The target is a thioesterase from Spirochaetota.

Target sequence: MEKRYKTRIYYRDTDMGGVVYYGRYLEFLEIGRTEYIRDAGMSVQDLYEKHGIISPVIEVNVRYLRPARYDDEITISVQPEKITNVKIFIKYELFNQKGDLLCVAHTVNGSIDRESFRPVRFPDEFLALWKQT

Starting nanobody, numbered sequentially along the chain: QVQLVESGGGLAQAGGSLRLSCAASGRTSGILIMAWFRQPPGKEREFVAAGSAISDNTYYADSVKGRFTISRDNAKNTVYLQMNSLKPEDTAVYYCAAMGPFAPSPDGFFGYWGQGTQVTVSS

Backbone model:
Amino acid sequence: MEKRYKTRIYYRDTDMGGVVYYGRYLEFLEIGRTEYIRDAGMSVQDLYEKHGIISPVIEVNVRYLRPARYDDEITISVQPEKITNVKIFIKYELFNQKGDLLCVAHTVNGSIDRESFRPVRFPDEFLALWKQT
Amino acid sequence: QVQLVESGGGLAQAGGSLRLSCAASGRTSGILIMAWFRQPPGKEREFVAAGSAISDNTYYADSVKGRFTISRDNAKNTVYLQMNSLKPEDTAVYYCAAMGPFAPSPDGFFGYWGQGTQVTVSS
Repeated sequence: MEKRYKTRIYYRDTDMGGVVYYGRYLEFLEIGRTEYIRDAGMSVQDLYEKHGIISPVIEVNVRYLRPARYDDEITISVQPEKITNVKIFIKYELFNQKGDLLCVAHTVNGSIDRESFRPVRFPDEFLALWKQT
Repeated sequence: QVQLVESGGGLAQAGGSLRLSCAASGRTSGILIMAWFRQPPGKEREFVAAGSAISDNTYYADSVKGRFTISRDNAKNTVYLQMNSLKPEDTAVYYCAAMGPFAPSPDGFFGYWGQGTQVTVSS
């Protein structure tokens, strides 16, 4: 199920011309993904502390369509597309306050044991949260 | 299509420091995570540290946390391992590894590995 989150562009996010650095967009994706997981009932911290699992981005594709600028309010659309025992595929769309599509992105996030840094199955509780949508 | 070359290994005294470097070359644009693993004499290879290529996130094995620091220079496609407060049990061959999308591995994540560099810590 798609969910939407908001954040605001501050001048620390931009170059001298007020245009958002391309690397900052990846942080917007992380904000959306993190809040999606929290809203579903399990925080990233819970996954780490209770299950010993981290979920890094192992693939990313970003298509930049229109620049974000200082003082824009960004809506981050997060839509899970596919989940396996060890990977989650997520689509993102970013919009400004006028509804313009700024960016389309995809990530694949893996399930990694925090101590061995090897792939492990996501906990069943976590998988169930993503399947409710 | 990615080559990883480690350097900076050698001999150190207990309590000393060493800094390892891993330079990535070739088709590096898809690398998302770079990591250090080590193989102590007679033991299986074990995780040491990892860093994201796209964020400030870093990860450490418990045995090195607080003593080792991973960092990177994105312009040079190079990751570093600063090893402080070295102990004899840190003696190992240290391997650089990279997670990329073109490495068909049964384990699924790290498909590119360096040749390793020896670190020896004497008391």

All structures and effects on binding described here are computed predictions, not laboratory measurements.

The first candidate is I33Y/F110M. Binder I33, in CDR1, rests against target P56 and F117, and binder F110, in CDR3, also meets F117. The pair is predicted to weaken binding greatly, and no reliable binding pose emerges. Reshaping two neighbours of the same target ring may spoil the fit around it.

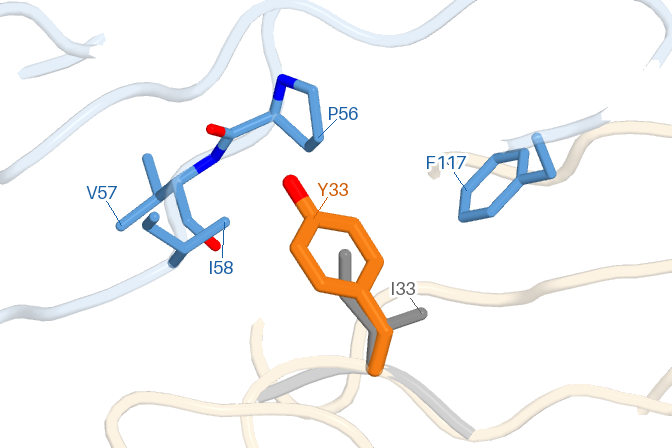
I33Y laid onto the baseline pose near target P56 and F117, with the old side chain gray, the new one orange and target residues blue. Each close-up shows one of several predicted models, with close polar atoms joined by dashes; the text goes by what most predictions agree on, which may be fewer bonds.

Y59L/F109V alters a CDR2 tyrosine touching target I54 and F117, and a CDR3 phenylalanine touching target I58, I112 and P119. This is a far poorer predicted binder. Its placement is uncertain, but smaller aliphatic side chains plausibly cover less hydrophobic surface than the two rings do.

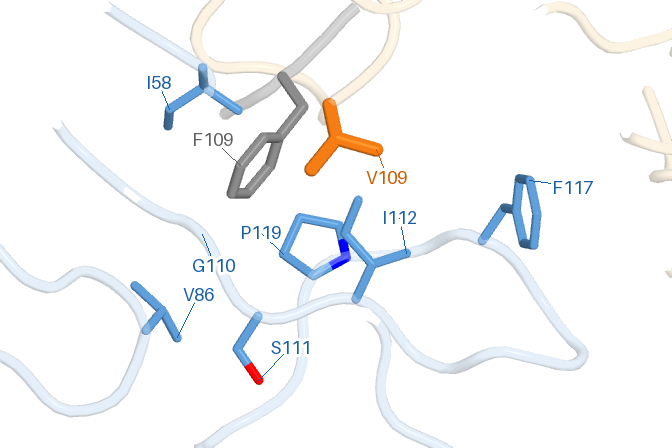
F109V beside target I58, I112 and P119.

I33M/I54L replaces two binder isoleucines: I33, against target P56 and F117, and I54 in CDR2, against target L26 and V57. Predicted binding is essentially unchanged, and the baseline stays. M33 keeps only the F117 contact and L54 only V57, suggesting that hydrophobic residues of similar size can serve despite somewhat different packing.

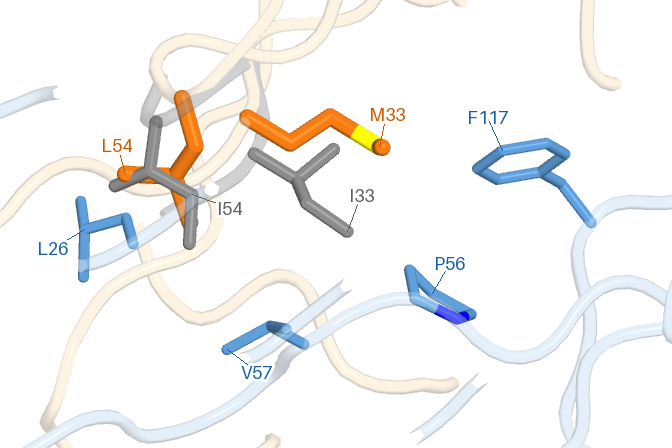
I33M/I54L with target L26, P56, V57 and F117.

In Y59D/F110M, both original residues contact target F117, and the tyrosine also reaches target I54. Binding is predicted to diminish sharply. There is no dependable pose to inspect, though removing two rings and bringing a carboxylate to a nonpolar patch is likely to be costly.

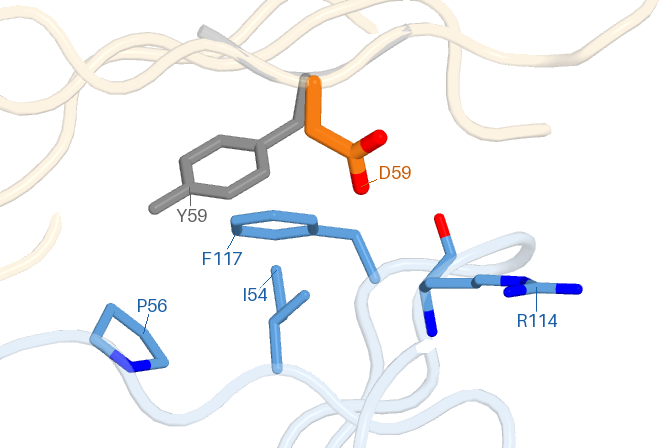
Y59D laid onto the baseline pose near target I54, P56, R114 and F117.

Y59G/D107G removes that same tyrosine side chain along with the CDR3 aspartate that forms a salt bridge to target R118. The result is a much poorer predicted binder with no settled orientation. Lost packing, lost charge pairing and the flexibility of glycine could each contribute.

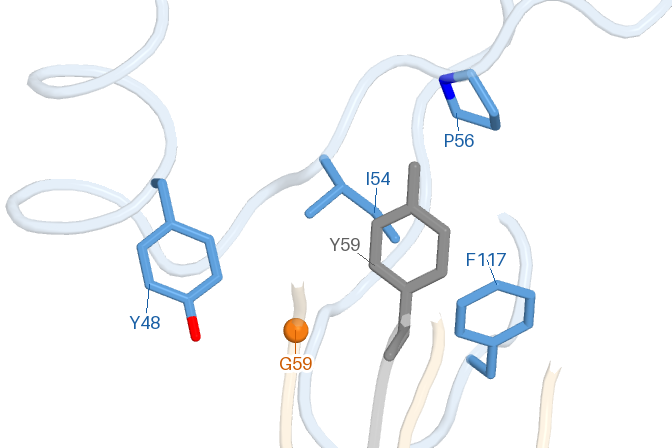
Y59G near target Y48, I54, P56 and F117.

L32F/I54V enlarges a CDR1 leucine lying on target I58 and E59, and shortens the isoleucine lying on target L26 and V57. The substitutions are predicted to weaken binding. F32 adds target V60, while V54 retains only L26. Binder P101 now reaches target E59, and binder F109 reaches V86 and K87. These extra contacts may reflect a shift to accommodate the ring rather than a closer fit.

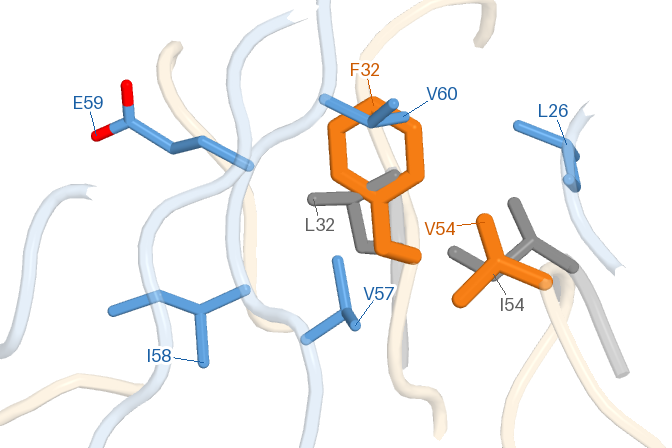
L32F/I54V with target L26 and V57 through V60.

I54Y/F110Q puts a ring where isoleucine meets target L26 and V57, and an amide where phenylalanine meets target F117. It is predicted to diminish binding severely, leaving the pose unresolved. Crowding at binder position 54 and lost aromatic packing at 110 are both plausible causes.

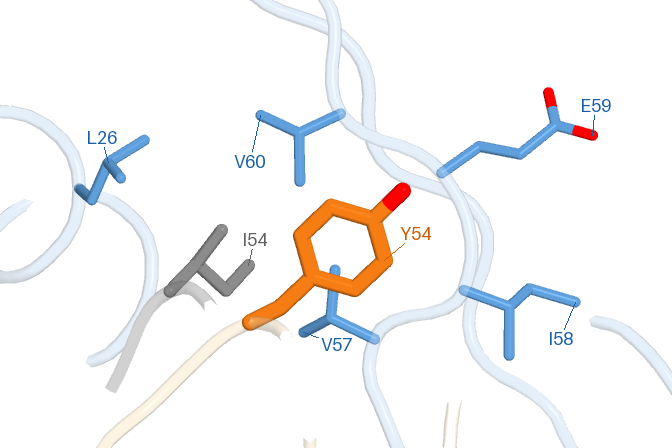
I54Y beside target L26 and V57 through V60.

L32P/I54V returns to the leucine on target I58 and E59 and the isoleucine on target L26 and V57. Predicted binding stays about level, so the baseline is retained. P32 touches only I58, and V54 meets V57 and V60. Binder Y59 gains target P56, while binder D56 approaches the similarly charged target E27. Since L32F/I54V differs only at position 32, proline appears to suit that site better than phenylalanine, perhaps because it is compact.

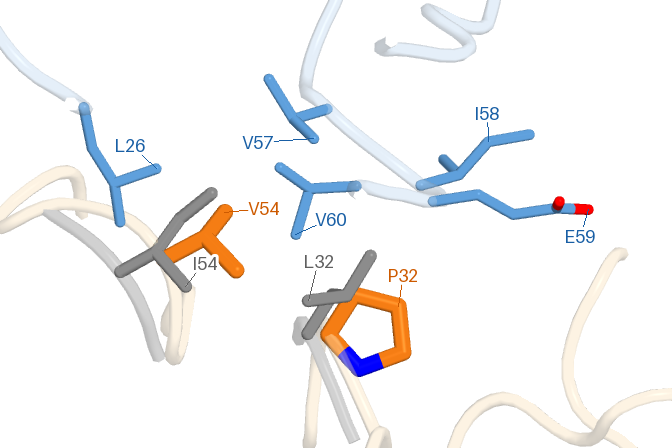
L32P/I54V with target L26 and V57 through V60.

Y59H/D107F changes the tyrosine on target I54 and F117 and the aspartate paired with target R118. A far poorer predicted binder results, and it cannot be placed with confidence. Histidine is smaller and more polar than tyrosine, and phenylalanine cannot form a salt bridge, so either could be responsible.

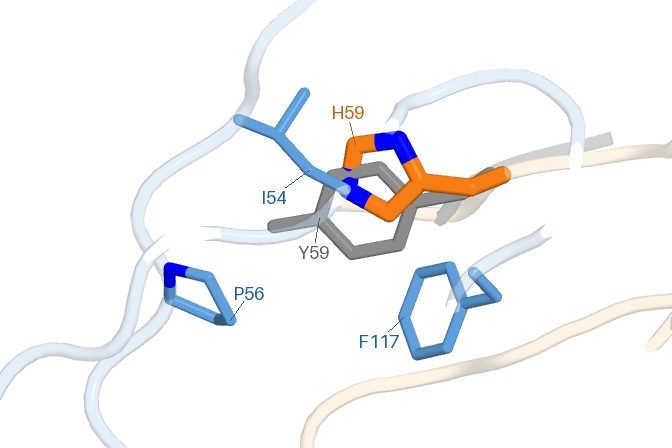
Y59H near target I54, P56 and F117.

F102G/F109Y lies within CDR3, where F102 has no consistent target contact and F109 sits against target I58, I112 and P119. The pair is predicted to strengthen binding and becomes the baseline. Y109 keeps the same partners and G102 acquires none, so the contacts do not explain the gain. Tyrosine may suit a partly exposed site, or glycine may let the loop relax.

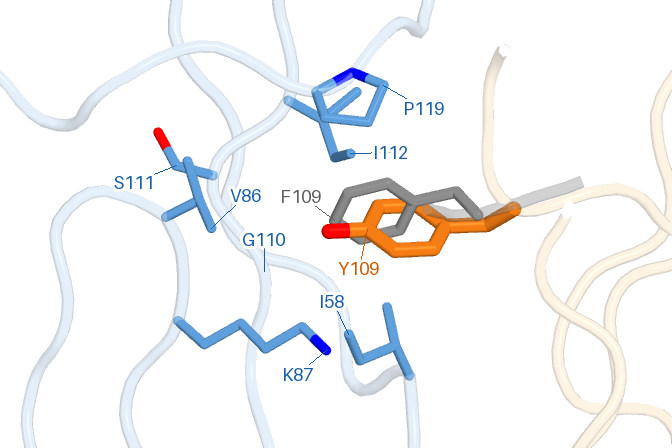
F109Y among target I58, V86, I112 and P119.

On this baseline, A50N/Y59M alters two CDR2 residues that touch target F117, the tyrosine also touching target I54. Binding is predicted to weaken greatly, with no trustworthy pose. Asparagine may be too large and polar for the alanine's space, and methionine lacks a flat aromatic face.

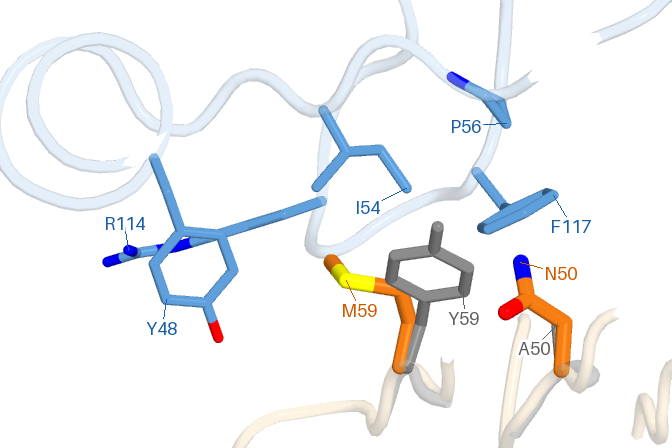
A50N/Y59M laid onto the baseline pose near target I54, P56 and F117.

L32S/S55K replaces the leucine on target I58 and E59 and a CDR2 serine that only grazes target E30. This is a much poorer predicted binder. S32 hydrogen-bonds to the backbone of target V57, K55 forms a salt bridge with E30, and binder Y109 gains contact with target G110 and a hydrogen bond to the V86 backbone. However, binder N57, D62 and K65 lose their hydrogen bonds to target E30, E115 and Y48, respectively. The new polar pairings apparently fail to repay these losses and the missing leucine packing.

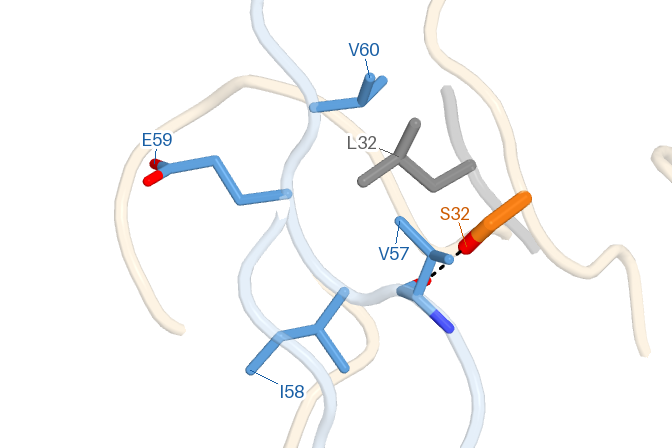
L32S beside target V57 through V60.

P101N/G108D changes two CDR3 residues, a proline with no stable target partner and a glycine that brushes target P119. It is predicted to boost binding, and both substitutions join the baseline. N101 lies against target E59 and hydrogen-bonds to the backbone of V60, while binder L32 gains target V57. D108 still only brushes P119. Asparagine engaging the target strand is therefore the likelier source of the gain, although it is not tested alone.

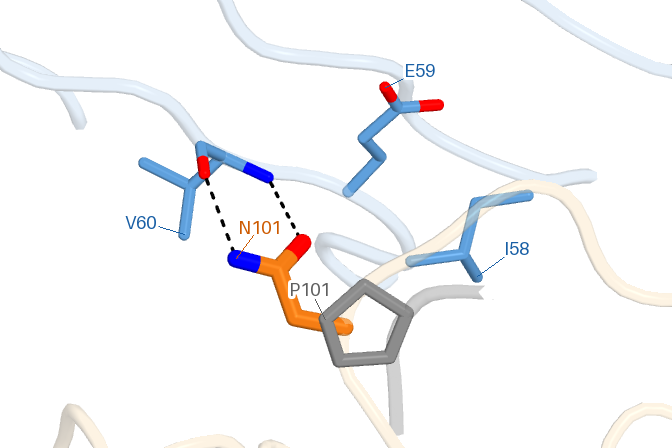
P101N beside target I58, E59 and V60.

I54P/Y109F replaces the isoleucine on target L26 and V57 and removes the hydroxyl from the ring on target I58, I112 and P119. The combination is predicted to diminish binding greatly. P54 keeps only L26, and binder N57 loses its hydrogen bond to target E30, although F109 adds target K87 and G110 and binder L32 adds V60. Proline may distort CDR2, but its effect cannot be separated from the reversion at 109.

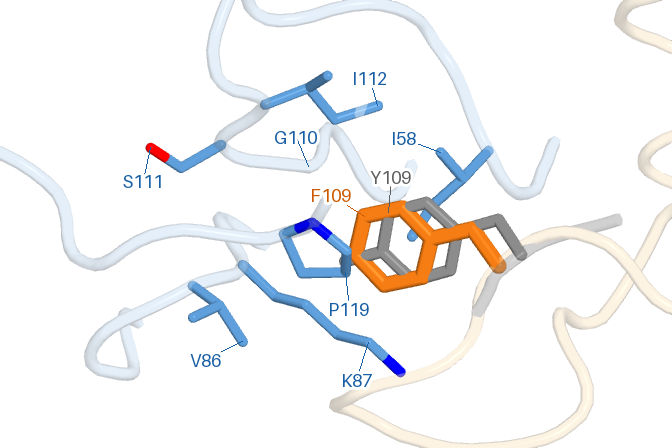
Y109F among target I58, K87, G110, I112 and P119.

A103D/D108G concerns two marginal CDR3 contacts, with target E59 and P119 respectively. It makes little difference to predicted binding and is not carried forward. Neither new residue holds a steady contact, which fits the view that D108 contributes little.

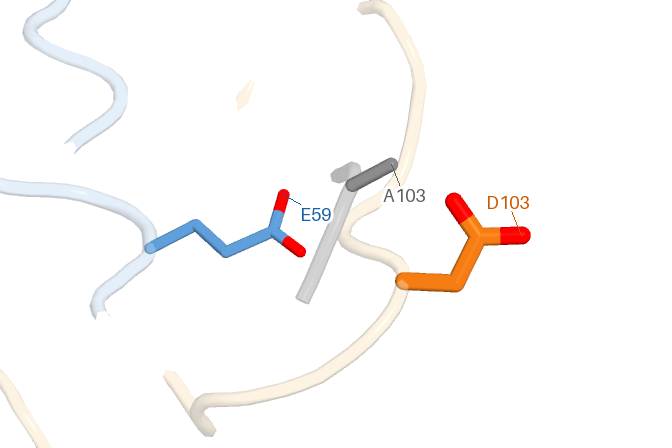
A103D near target E59.

I54S/N57R changes the isoleucine against target L26 and V57 and the asparagine hydrogen-bonded to target E30. The candidate is a poorer predicted binder than the baseline. R57 forms a salt bridge with E30, but S54 scarcely reaches L26. A charge pair must pay for shedding water, and this one may not compensate for the lost hydrophobic packing.

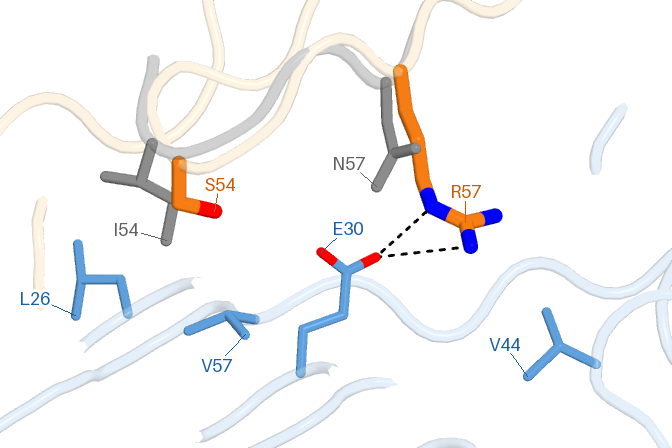
I54S/N57R with target L26, E30, V44 and V57.

I33P/D108G replaces the isoleucine on target P56 and F117 and the aspartate at the edge of target P119. Binding is predicted to weaken sharply, and the pose is uncertain. Because D108G is tolerated alongside A103D, suspicion falls on proline, which may both bend CDR1 and cover F117 less well than isoleucine or methionine.

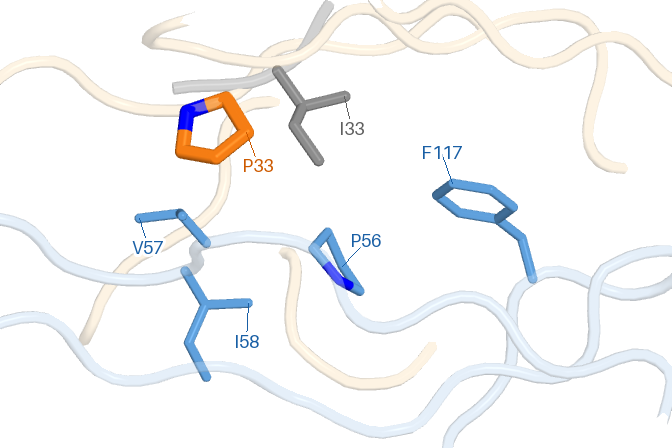
I33P near target P56, V57, I58 and F117.

The best design overall carries P101N/F102G/G108D/F109Y. It is a far better predicted binder than the starting nanobody, with a confidently modelled interface.

Final sequence: QVQLVESGGGLAQAGGSLRLSCAASGRTSGILIMAWFRQPPGKEREFVAAGSAISDNTYYADSVKGRFTISRDNAKNTVYLQMNSLKPEDTAVYYCAAMGNGAPSPDDYFGYWGQGTQVTVSS

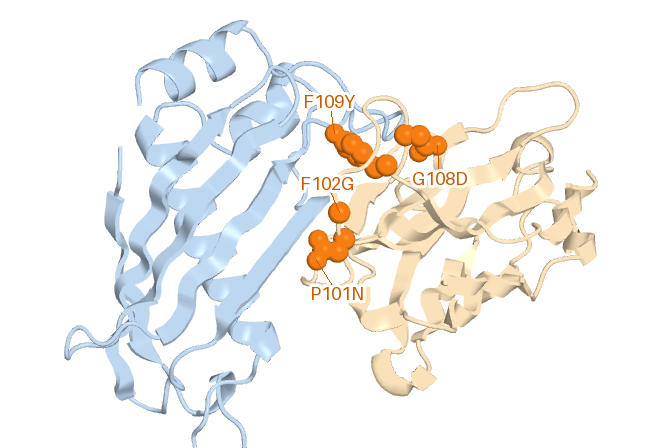
The final complex, with the target pale blue, the binder pale orange and the side chains that differ from the start as orange spheres.

The predictions favor a binder that surrounds target F117 with hydrophobic surfaces, supplied here by I33, F47, A50, Y59 and F110. They favor keeping tyrosine at binder position 59, phenylalanine at 110, a small residue at 50 and isoleucine or methionine at 33, although all this evidence comes from paired substitutions. Along target V57 through V60 and nearby L26, they favor moderately sized nonpolar residues at binder positions 32 and 54, with M99 against I58 and an asparagine at 101 reaching the strand's backbone. Binder position 109 is best served by a ring over target I58, I112 and P119, with tyrosine present in the better predicted binders.

Around this core, the predictions favor preserving the hydrogen bonds from binder N57, D62 and K65 to target E30, E115 and Y48. They disfavor candidates that strip rings from around F117, put proline at binder position 33 or 54, or place a bulky aromatic or a serine at 32 or 54. A new salt bridge to target E30 brings no net predicted benefit when hydrophobic packing is given up alongside it.